User: How does a binder grip a surface where aromatic side chains lie among both acids and bases? That is the problem at this site on a bacterial Ig-like domain-containing protein from Micromonosporaceae.

The target sequence is: MEKGSLWSDGSIEVAGTDVSESTVTLKAEADLTALDLTIRVVMTPGLGDQGATHDVTGGAITATVERRSGALLYHFVLREGTTLPAGTYRFTARYGHDGAGRDATDDTYEAFATDADRRRPHVYGNFDVTD

The starting nanobody is: QVQLQESGGGLVQPGGSLRLSCAASGRIYNILSMSWFRQAPGKEREFVATANASTDFTFYADSVQGRFTVSRDNAKNTVYLQMNSLKPEDTAVYYCAIVGLNDGGKVYEYWGQGTQVTVSS

Advisor: It has to cover the nonpolar patches while accommodating the charges around them. The target's strands display F112 and Y124, with aspartates and arginines spread across the site. Numbering runs sequentially along each chain, without an antibody scheme. All structures and binding changes here are computed predictions, unconfirmed by measurement. Each round is compared with the parent, the best design so far.

User: The first round mutates the binder from D to W at position 56 and F to V at position 57 in CDR2, and V to Y at position 107 in CDR3. What happens?

Advisor: The modelled interface deteriorates sharply. In the parent, D56 forms a salt bridge with target R68, and F57 rests against target D36. V107 fits against target T108, Y124 and G125, with a backbone hydrogen bond to N126. The variant cannot be placed reliably, so lost charge pairing and crowding are only possible explanations, and no single mutation can be blamed.

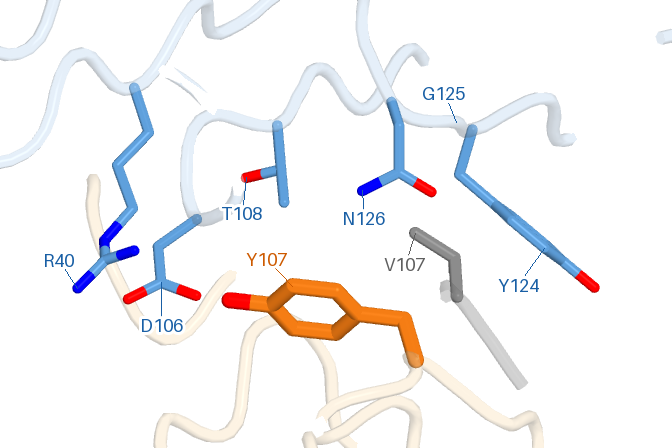
V to Y at position 107, overlaid on the parent's pose near target T108, Y124, G125 and N126, with the old side chain gray, the new one orange and target residues blue. The close-ups each come from a single predicted structure, whose polar contacts are dashed; a bond that most other predictions lack is treated as absent in the text.

User: What about F to P at position 57 alone?

Advisor: It is predicted to be harmful. The ring that meets target D36 is gone, and proline may distort CDR2 by restricting its backbone, though the pose is too uncertain to tell.

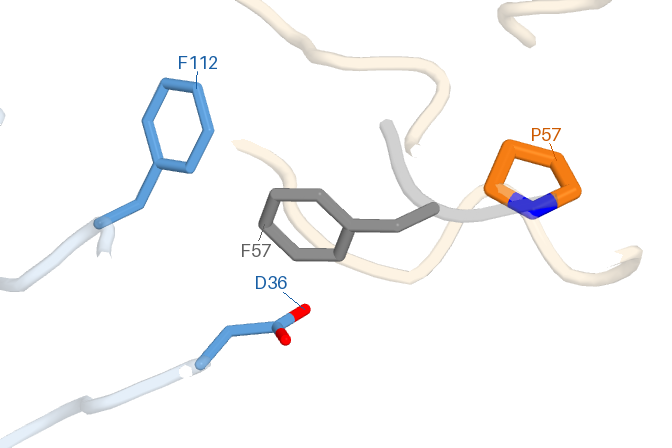
F to P at position 57, with target D36 and F112.

User: And S to L at position 54, in the same loop?

Advisor: This variant is predicted to bind more tightly and becomes the parent. Serine touches target L73 and makes a backbone hydrogen bond to R68. Leucine gives up that bond but lies against both L73 and R40 of the target. Its larger nonpolar surface plausibly suits L73 and the hydrocarbon stem of R40, outweighing a lost contact between binder L32 and target E110.

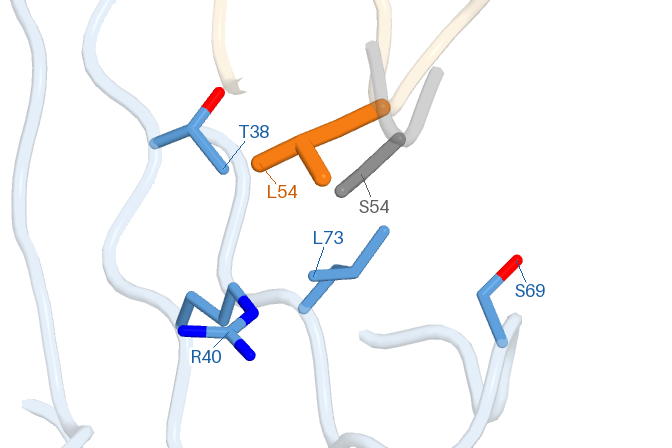
S to L at position 54, with target T38, R40, S69 and L73.

User: How does G to R at position 105, in CDR3, fare?

Advisor: The modelled interface improves, and R105 is carried forward. Glycine offers only a backbone hydrogen bond to target N126. Arginine keeps it, leans on target T105 and forms salt bridges with D103 and D106. Matching that acidic loop probably explains the gain, even as binder D62 loses its salt bridge to target R120.

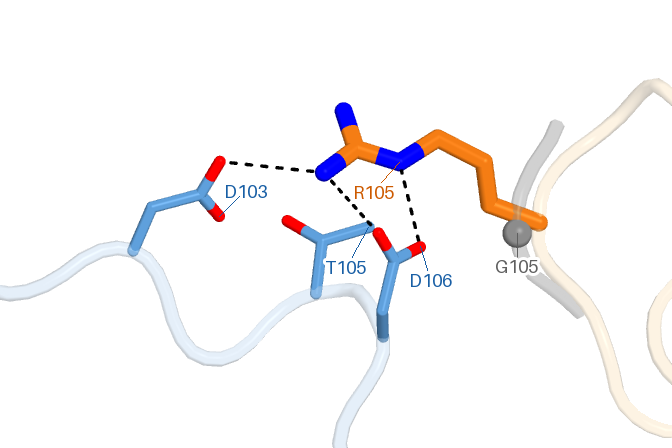
G to R at position 105, with target D103, T105 and D106.

User: What comes of T to D at position 55, F to L at position 57 and L to Q at position 101?

Advisor: Together they are predicted to weaken binding. In this parent's CDR2, T55 and F57 both touch target H75. D55 hydrogen-bonds to it instead, while L57 only grazes target D36. In CDR3, Q101 stays against target T108 but trades leucine's packing on D106 for a hydrogen bond to its backbone. Among other shifts, binder R105 loses its salt bridge to target D103. The new hydrogen bonds may not repay the cost of stripping water from polar groups, but the mutations' effects cannot be separated.

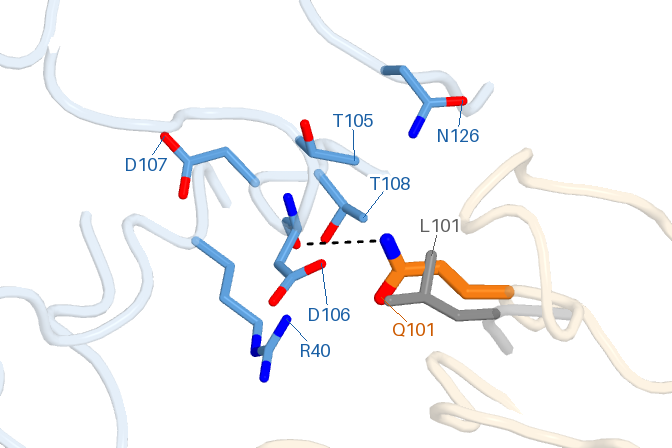
L to Q at position 101, with target residues including D106 and T108.

User: What does E to R at position 109, in CDR3, do?

Advisor: The design is predicted to bind much more weakly. Glutamate pairs with target K3 and touches Y124. Arginine keeps the Y124 contact and hydrogen-bonds to target H122, while binder D62 gains salt bridges to target R118 and R120. Losing the K3 pairing may matter in this parent, but the contacts do not explain so large a drop.

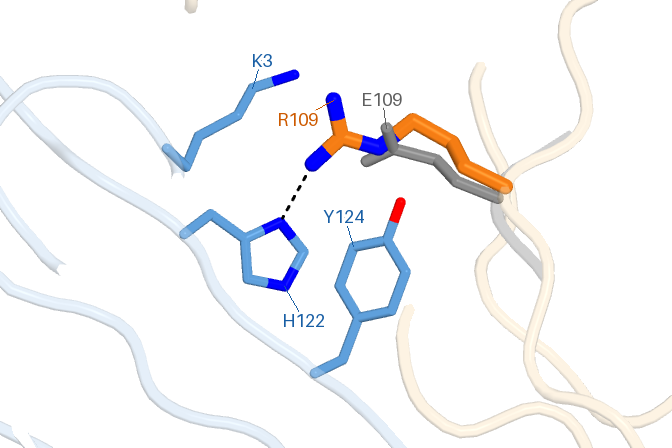
E to R at position 109, with target K3, H122 and Y124.

User: And Y to L at position 29, in CDR1?

Advisor: That mutation is predicted to be harmful. Neither residue holds a lasting contact with the target, and binder D62 regains its salt bridge to target R120, so the cause is unclear.

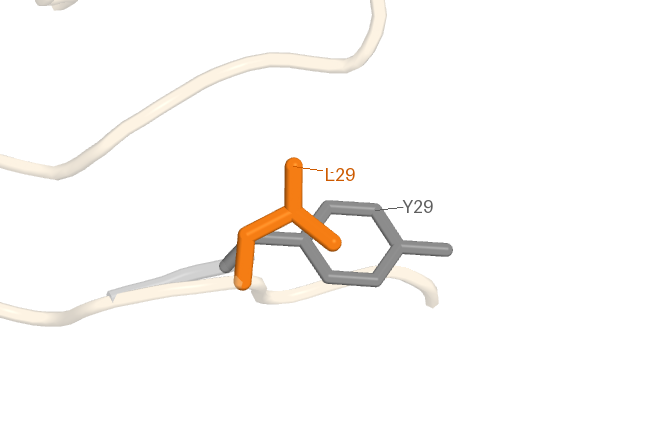
Y to L at position 29, with no target residue near enough to draw.

User: Suppose a round combines N to V at position 30, G to E at position 104 and E to R at position 109.

Advisor: The modelled interface improves, and all three enter the parent. In CDR1, V30 lies against target R40 as asparagine does, while position 104 in CDR3 has no stable partner before or after. R109 touches target H122 and Y124 and hydrogen-bonds to H122, but puts a positive charge near target K3. Since that mutation alone is predicted to be very harmful, one or both companions presumably offset it or change its setting.

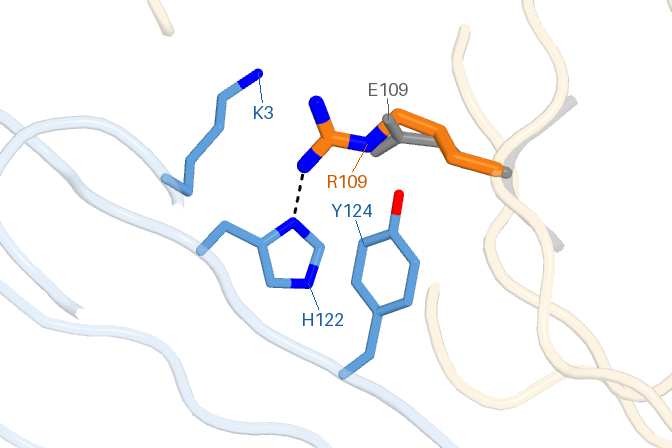
E to R at position 109 in the combined variant, with target K3, H122 and Y124.

User: What follows from V to P at position 107?

Advisor: It is predicted to be severely harmful. Proline still touches target Y124, G125 and N126, but loses valine's contact with T108 and its backbone hydrogen bond to N126. Proline has no amide hydrogen to donate, which could explain the missing bond. The disturbance spreads along CDR3: binder L101 leaves target D106, and R105 loses its links to target D103 and N126.

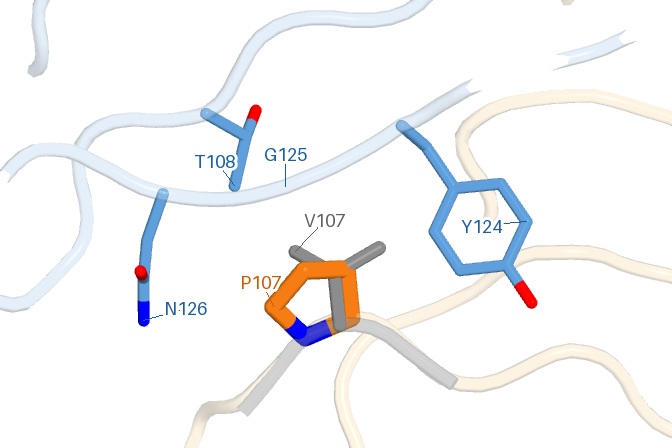
V to P at position 107, with target T108, Y124, G125 and N126.

User: What about T to Y at position 55, R to Y at position 105 and R to Q at position 109?

Advisor: Predicted binding is weaker, so the parent stays. Y55 reaches beyond target H75 to R68 and L73 and hydrogen-bonds to T38. However, Y105 cannot form arginine's salt bridges with target D103 and D106, Q109 lets go of target H122, and binder Y60 loses its backbone bond to target R120. The lost charge pairing is a reasonable suspect, though this round does not isolate it.

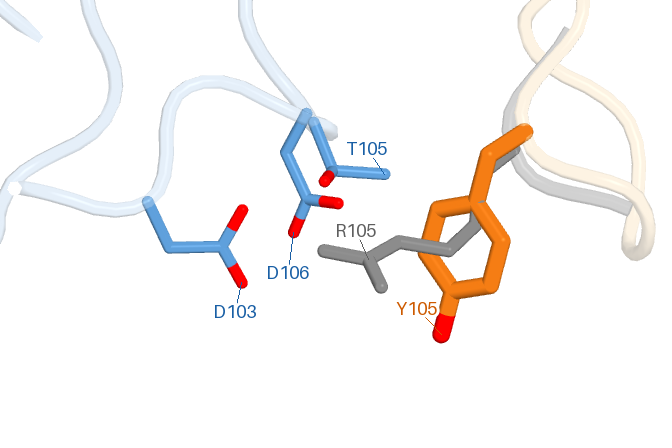
R to Y at position 105, with target D103, T105 and D106.

User: And Y to L at position 29, together with F to S at position 57 and Y to E at position 108?

Advisor: The combination is predicted to be helpful and becomes the parent. L29 still has no regular partner, and S57 only brushes target D36 and H75, whereas phenylalanine rests on H75. Position 108, in CDR3, skims target Y124 either way. Binder R109 no longer sits close to target K3, which may relieve repulsion. No single mutation can take the credit, and L29 alone is predicted to be harmful in an earlier parent.

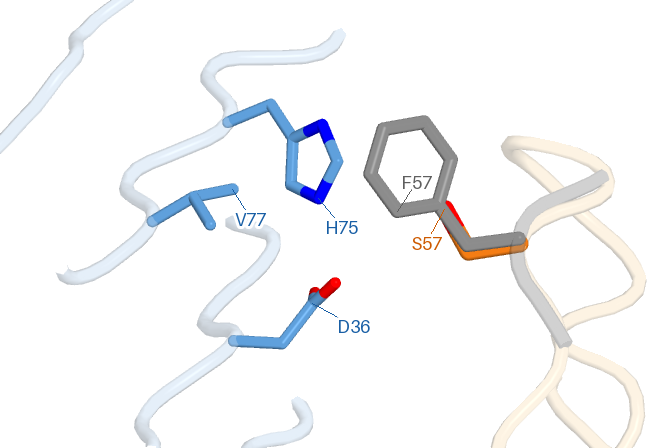
F to S at position 57, with target D36, H75 and V77.

User: How does K to R at position 106, in CDR3, turn out?

Advisor: The modelled interface is essentially unchanged, and the parent keeps lysine. Both side chains are positive and only graze target N126, so there seems little to distinguish them.

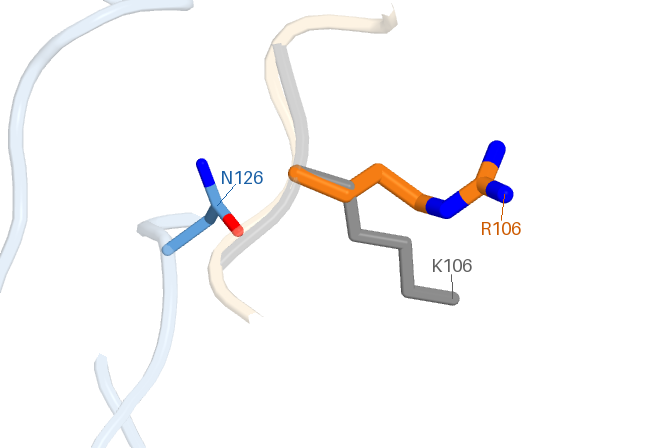
K to R at position 106, with target N126.

User: What happens with R to N at position 109?

Advisor: It is predicted to be harmless, with no gain to carry forward. Asparagine stays against target Y124 but drops the hydrogen bond to H122, suggesting that bond is dispensable. Elsewhere, binder D62 gains a salt bridge to target R118, while binder F59 leaves target F112.

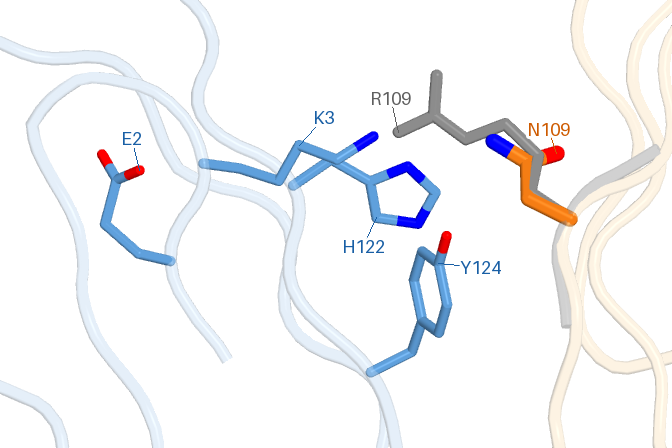
R to N at position 109, with target E2, K3, H122 and Y124.

User: And G to V at position 100, in CDR3?

Advisor: Predicted binding stays about the same, and glycine remains. Neither residue engages the target consistently, and the loop apparently tolerates the added bulk.

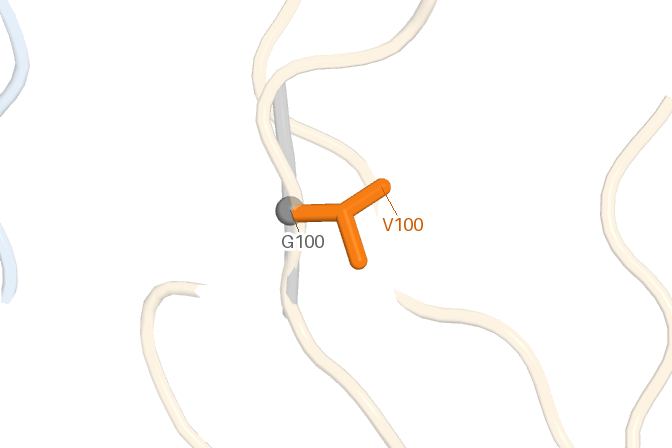
G to V at position 100, with no target residue near enough to draw.

User: What does R to E at position 109, restoring the starting residue, do?

Advisor: The modelled interface holds level, so arginine stays. Glutamate trades the bond to target H122 for a salt bridge with K3 and still touches Y124. Binder D62 again pairs with target R118, while binder F59 and V99 lose contact with target F112 and E110, respectively. Opposite charges fare alike here, so the earlier preference for glutamate seems to depend on the surrounding sequence.

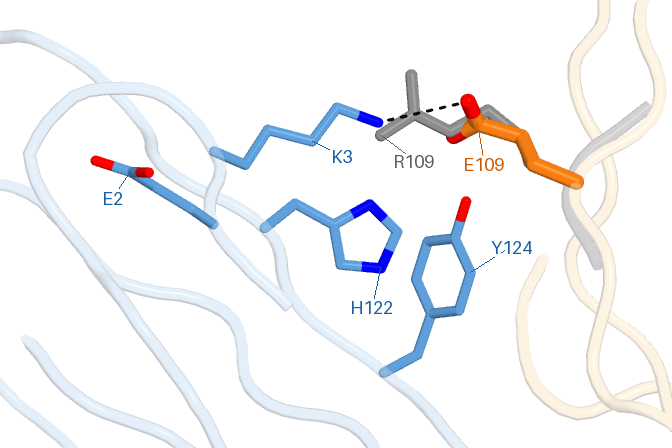
R to E at position 109, with target E2, K3, H122 and Y124.

User: How about S to R at position 57?

Advisor: The mutation is predicted to be neutral and is not kept. Arginine turns serine's glancing contact with target D36 into a salt bridge. The cost of desolvating and ordering a long charged side chain may cancel the benefit.

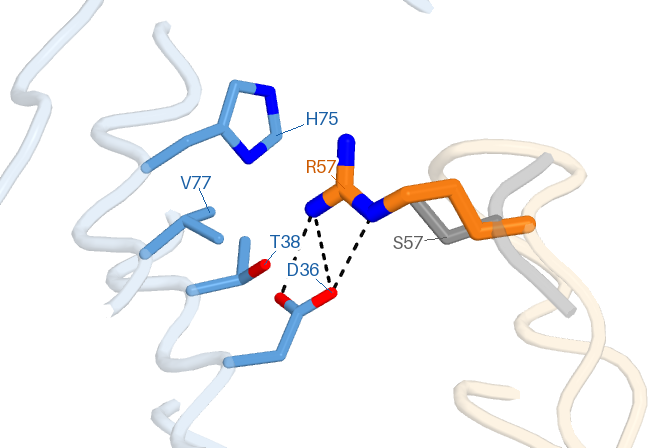
S to R at position 57, with target D36, T38, H75 and V77.

User: And L to P at position 101?

Advisor: This variant is predicted to bind more weakly. Leucine lies against target D106 and T108, whereas proline keeps hold of neither. The lost packing is a likely cause, perhaps along with a constrained backbone.

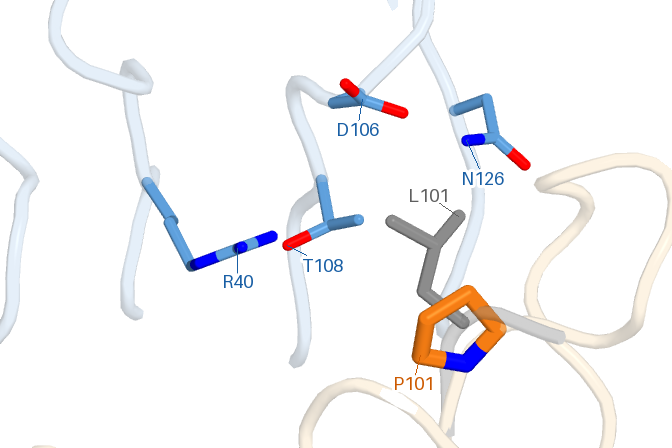
L to P at position 101, with target R40, D106, T108 and N126.

User: Which design is best overall?

Advisor: It is the parent from round eleven, predicted to bind far more tightly than the start, with a confidently modelled interface. It differs from the start at L29, V30, L54, S57, E104, R105, E108 and R109.

Its sequence is: QVQLQESGGGLVQPGGSLRLSCAASGRILVILSMSWFRQAPGKEREFVATANALTDSTFYADSVQGRFTVSRDNAKNTVYLQMNSLKPEDTAVYYCAIVGLNDERKVERYWGQGTQVTVSS

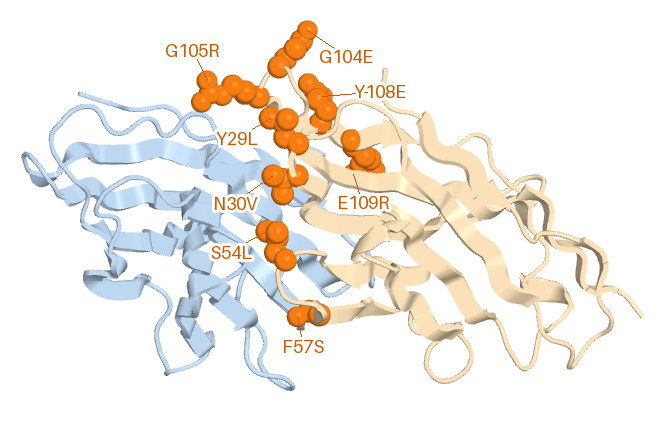
The final complex, with the target pale blue, the binder pale orange and the side chains that differ from the start as orange spheres.

User: What does this target want from a binder?

Advisor: The predictions favor a nonpolar side chain at binder position 54, against target R40 and L73, and a positive one at 105, facing target D103 and D106. Each is supported by a single mutation. They also favor keeping aliphatic L101 and V107 over target T108, with the backbone at 105 and 107 free to bond to target N126.

Other contacts remain without being tested individually. Binder S33, T50 and F59 cover target F112, while the acidic D56 and D62 pair with target R68 and R120. In the best design, position 57 accepts serine or arginine, and 109 accepts positive, neutral or negative side chains that touch target Y124.

The predictions argue against proline at 57, 101 or 107. They also warn against assuming that an extra salt bridge always helps, or that a mutation behaves the same in every parent.